Designing a nanobody against a DUF4326 protein

The target was a DUF4326 domain-containing protein from Devosiaceae: MRPARIVLSRRAGFDLQAISHALNGLPAQSVARPGPWGNPFTIDAVAEETGLDRAAAQVEAVVRHARWMRGEIEADRPRPPLEKIRTVLKGKNLACWCREGTPCHVETLIKLAND

The starting nanobody was: DVQLVESGGGLVQPGGSLRLSCAASGFDLFPGTNGWFRQAPGKEREFIGAIIWDFDLIFYAVSVKGRFTISRDNSKNTLYLQMNSLRPEDTAVYYCAAAVYDRRRTKYEYYWGQGTLVTVSS

The site combined a helical stretch of the target, from A55 to R70, with a second patch between E100 and K111. It offered nonpolar residues such as L52, V59, V63 and P103 among the charges of E60, R67, R70, E107 and K111. The nanobody met it with all three CDR loops and part of its framework. Residues are numbered sequentially along each chain, without an antibody numbering scheme.

All structures and binding outcomes here were predicted by computer, and none was measured. Each design was built from and compared with the template, the best sequence so far, which at first was the starting nanobody.

The first design, T33→N/D54→E/F55→Q/Y110→S, ranked far worse. In the template, T33 had touched target V63, D54 had formed a salt bridge with target R70, and the rings of F55 and Y110 had covered the target around A66 and L52, respectively. The variant could not be placed reliably. Lost aromatic surface was a plausible cause, although no single replacement could be blamed.

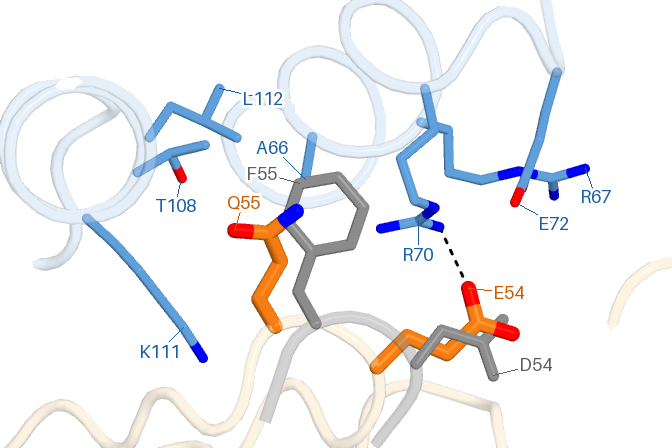
F55→Q and D54→E are shown near target A66, R67, R70 and T108, with old side chains gray, new ones orange and target residues blue. The close-ups each come from a single predicted structure, whose polar contacts are dashed; a bond that most other predictions lack is treated as absent in the text.

D54→E alone gave a predicted loss. The CDR2 aspartate had held target R70 through both a salt bridge and a backbone hydrogen bond. Glutamate, longer by one methylene, paired with target R67 instead. In this loop, the new partner apparently did not make up for the old one.

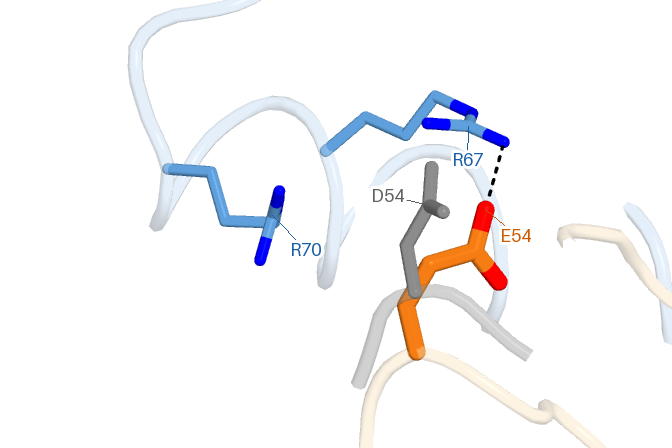
D54→E is shown with target R67 and R70.

F55→Y made a poorer predicted binder. Phenylalanine had lain against target A66, R70 and T108, spanning both parts of the site. Tyrosine added a hydrogen bond to the backbone of target A66 but lost touch with T108, suggesting that its hydroxyl drew the ring into a less useful position.

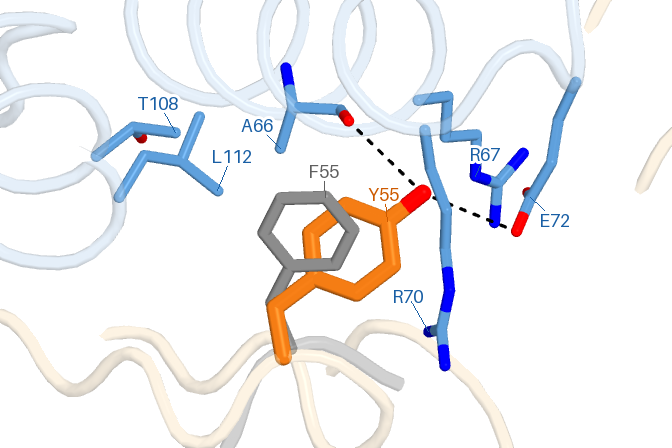
F55→Y is shown beside target A66, R70 and T108.

T33→A/D54→P/F55→I/F59→N brought a large predicted loss. The replacements removed the charge that paired with target R70 and the ring of F59, which had rested on target V62, P103 and E107. Proline may also have distorted CDR2, but no dependable complex emerged to show what had changed.

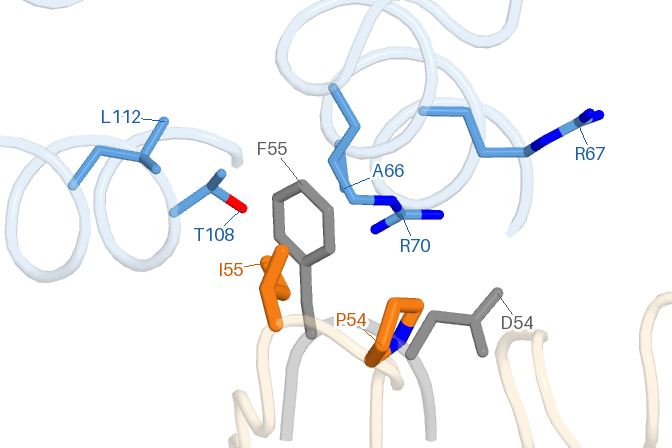
F55→I and D54→P are shown near target A66, R70 and T108.

With D56→Q/L57→E/Y108→Q/Y110→F, the design ranked far worse. Binder L57 had contacted target T108 and K111, while Y108 had hydrogen-bonded to target R67, and Y110 to target E60 and R64. Both CDR2 and CDR3 were altered, and the new binding geometry was too uncertain to separate the effects.

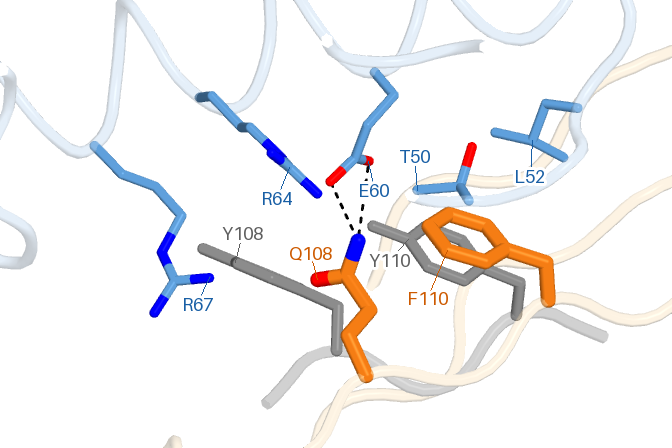
Y110→F and Y108→Q are shown with target L52, E60, R64 and R67.

A99→S produced a large predicted gain. The alanine in CDR3 had only grazed target E60, whereas serine formed a hydrogen bond to it. A hydroxyl probably suited this spot because it gave the carboxylate a partner while adding little bulk. This design became the template.

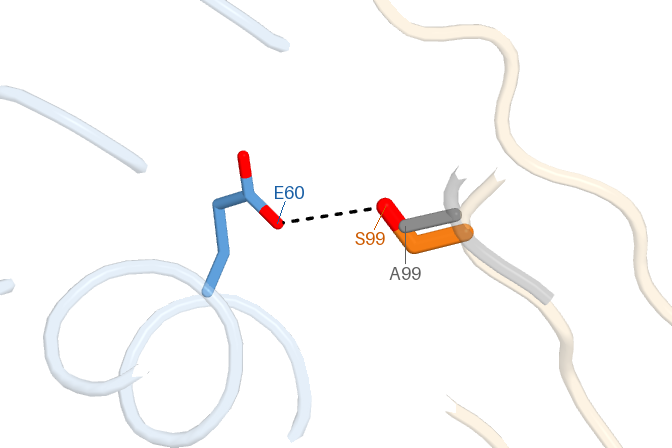
A99→S is shown next to target E60.

F55→V/L57→D/F59→Q/S99→H was a much poorer predicted binder. It gave up two aromatic rings in CDR2 and the serine bonded to target E60, and it put an acid where L57 had touched target E107. Lost packing and charge repulsion were both possible, though the model settled on no clear arrangement.

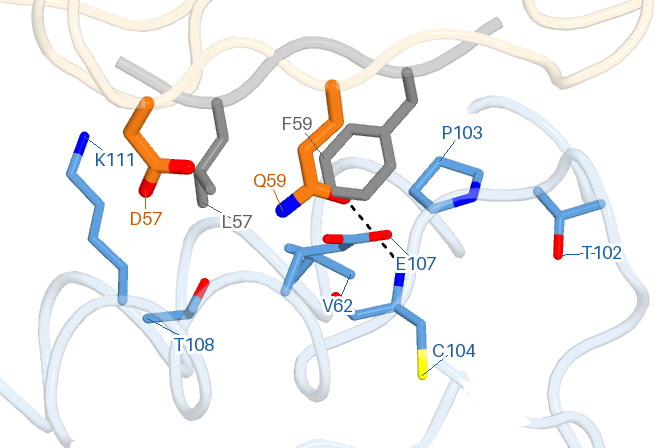
F59→Q and L57→D are shown near target P103, E107, T108 and K111.

L57→E/F59→W/S99→N/Y108→W ranked far worse. An acid again replaced the leucine beside target E107, and S99 was again removed. The tryptophans might have been too bulky where F59 had met target P103 and Y108 had met target R67, but without a trustworthy complex this remained conjecture.

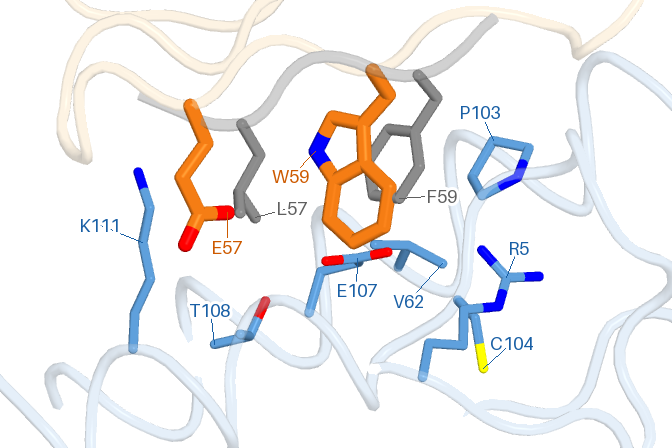
F59→W and L57→E are shown with target V62, P103, E107 and K111.

D56→E left the ranking essentially unchanged. Either acid only brushed target K111, so the extra reach created no salt bridge despite the opposite charges. The template kept D56.

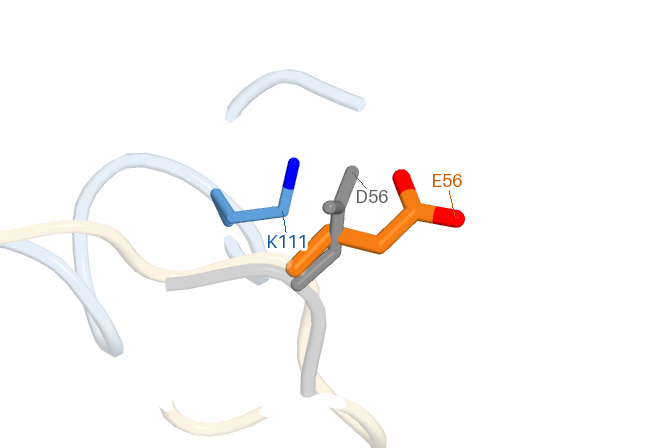
D56→E is shown beside target K111.

Y110→F made a better predicted binder. The CDR3 tyrosine had contacted target T50, L52 and E60, with a hydrogen bond to E60. Phenylalanine sat against target L52, A56 and E60, a largely nonpolar seat where the hydroxyl may have been dispensable with binder S99 already serving the carboxylate. Elsewhere, binder F37 took over from A50 against target V59, Y108 reached target I73, and D54 lost its backbone hydrogen bond to target R70. F110 joined S99 in the template.

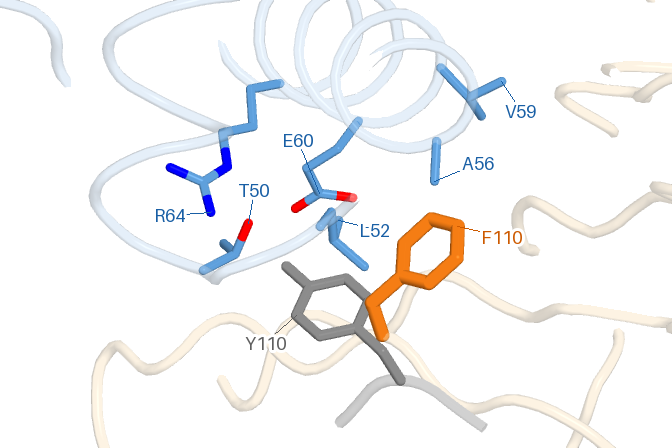
Y110→F is shown among target T50, L52, A56 and E60.

F55→I led to a large predicted loss. In this template the phenylalanine had touched target A66, R70, T108 and L112, with a backbone hydrogen bond to target K111. The shorter, branched isoleucine made only glancing contact. The nanobody also shifted, breaking the bond from S99 to target E60 and pulling Y101 off target R67 and I73, so the cost seemed to spread from CDR2 to CDR3.

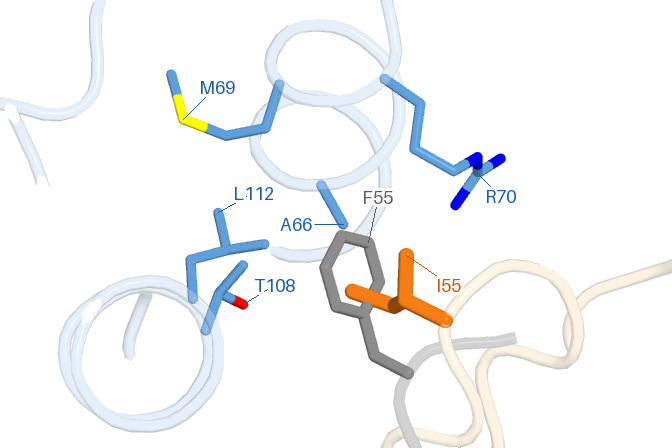
F55→I is shown near target A66, R70, T108 and L112.

The design F55→Y/S99→L/Y101→V/F110→Y ranked far worse. Y55 kept only target A66 and R70, and L99 touched target E60 without a hydrogen bond. V101 scarcely reached target R67, where the tyrosine had also covered E72 and I73, and Y110 retained only target L52. Framework contacts with target V59 and L52 were lost too, leaving the interface thinner in several places at once.

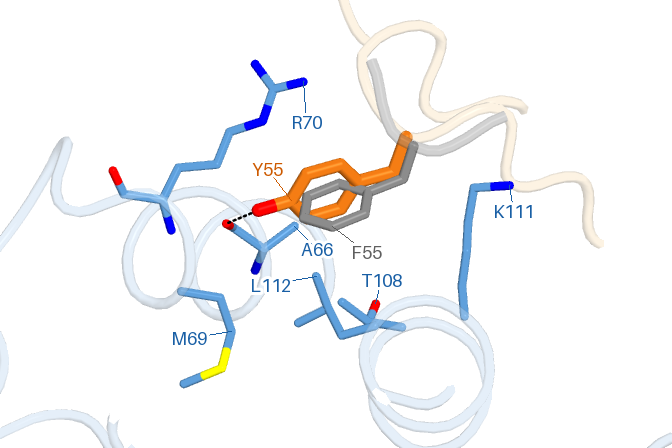
F55→Y is shown with target A66, R70, T108 and K111.

L57→R yielded a much poorer predicted binder. Leucine had fitted against target E107, T108 and K111, whereas the arginine variant found no convincing placement. A long, charged side chain may have crowded this patch or been repelled by target K111. The acids tried here had also fared badly, though only alongside other replacements, which was consistent with a preference for a nonpolar residue.

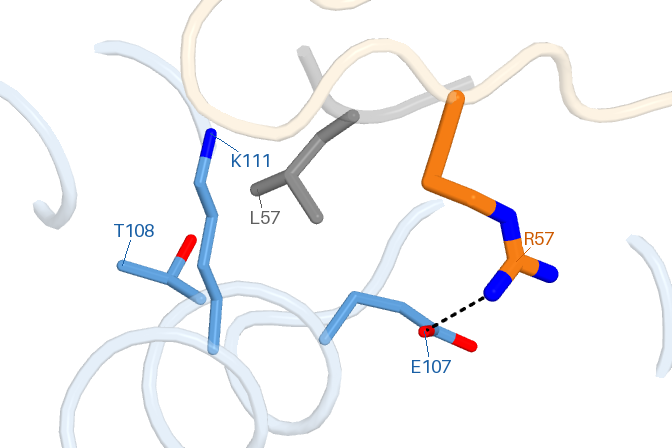
L57→R is shown beside target E107, T108 and K111.

T106→R made no appreciable difference to predicted binding. Neither residue at this CDR3 position kept a lasting contact with the target, and the template stayed as it was.

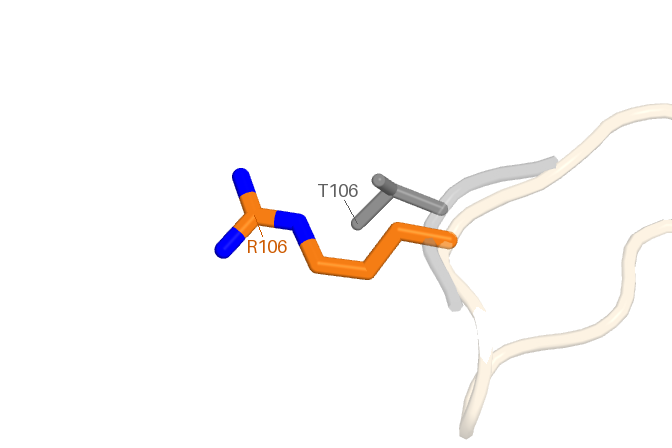
T106→R is shown with no target residue close enough to draw.

D54→E/F55→I/T106→R/K107→R gave a predicted gain. E54 traded the salt bridge with target R70 for one with R67, as before, but now also lay along target A66, R67 and R70. I55 kept only target T108, and neither new arginine steadily touched the target. Binder W53 gained contact with target R70, and F59 with target G101 and T102, while I52 eased off target V63 and L57 left target T108 and K111.

D54→E and F55→I had each been unfavorable alone in earlier templates. Perhaps the smaller residue at 55 made room for glutamate to settle against the helix, although this design could not assign the credit. All four replacements entered the template.

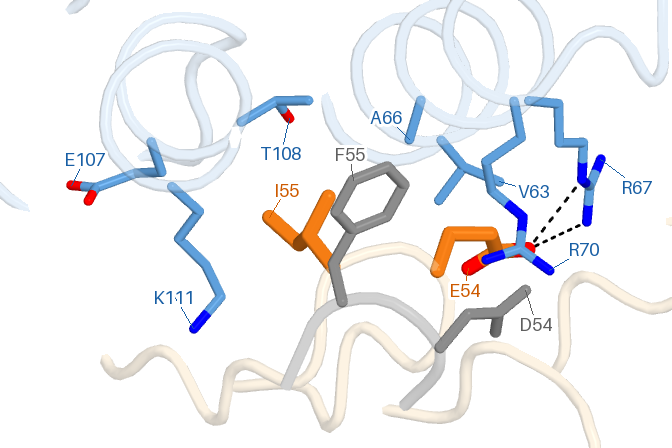
F55→I and D54→E are shown with target A66, R67, R70 and T108.

The reversion E54→D ranked worse. Aspartate still touched target A66 and R70, but it lost the salt bridge to R67 and sat near the like charge of target E72. This isolated a contribution from glutamate in the remodelled loop, the reverse of the preference in the starting design. E54 was retained.

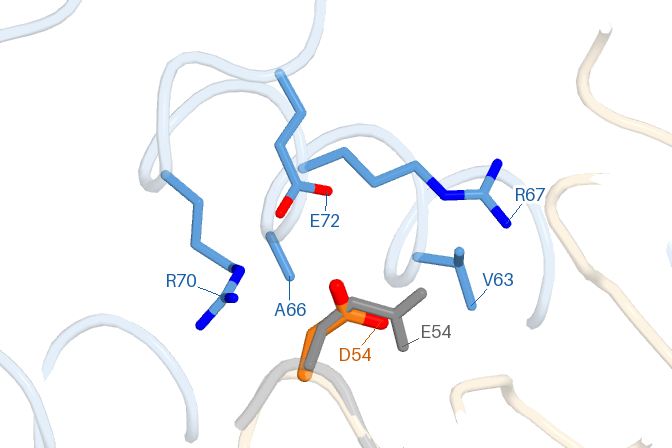
E54→D is shown near target A66, R67, R70 and E72.

T33→Q/I52→T/W53→Y/D56→N resulted in a large predicted loss. T33 and, more faintly, I52 had touched target V63, W53 had leaned on target R70, and D56 had made a backbone hydrogen bond to target K111. More polar residues may have suited the target valine poorly, but no reliable complex was available to check this.

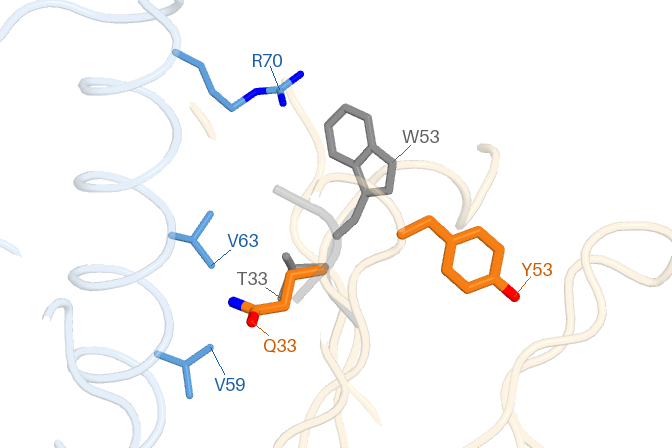
T33→Q and W53→Y are shown laid onto the template's pose, near target V59, V63 and R70.

The best design overall carried D54→E/F55→I/A99→S/T106→R/K107→R/Y110→F. It ranked far better than the start and had a confidently predicted interface. Its sequence was: DVQLVESGGGLVQPGGSLRLSCAASGFDLFPGTNGWFRQAPGKEREFIGAIIWEIDLIFYAVSVKGRFTISRDNSKNTLYLQMNSLRPEDTAVYYCAASVYDRRRRRYEFYWGQGTLVTVSS

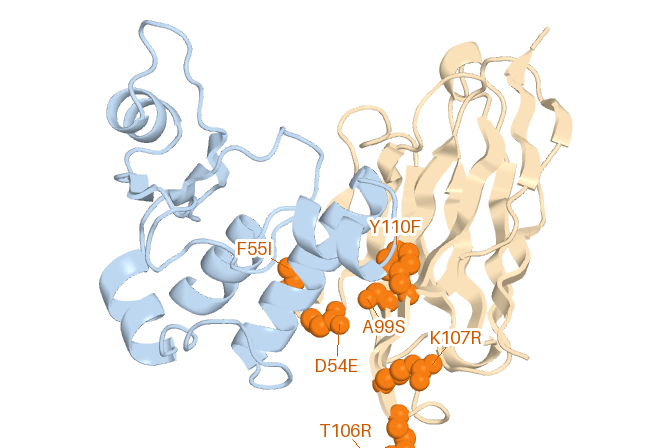
The final complex is shown with the target pale blue, the binder pale orange and side chains that differ from the start as orange spheres.

The predictions favored a binder that covered the target's nonpolar surface and placed polar partners at the charges around it. Framework F37, F47 and W112, with T33 in CDR1, covered target L52, A56, V59 and V63, while binder R45 paired with target D53. None of these binder positions was tested alone. In CDR3, the clearest preferences were a small hydrogen-bond donor at 99, facing target E60, and phenylalanine over tyrosine at 110, beside target L52 and A56.

In CDR2, the favored designs kept a nonpolar leucine at 57 and an aromatic ring at 59 against the target patch around P103 and E107. Binder positions 54 and 55 appeared best chosen together: aspartate with phenylalanine to engage target R70 or, in the best design, glutamate with isoleucine to reach target R67, with W53 covering R70. The single replacements at binder positions 56 and 106 mattered little. The predictions argued against charge at 57, tyrosine at 55, shrinking F55 on its own, and stripping several aromatic or nonpolar contacts at once.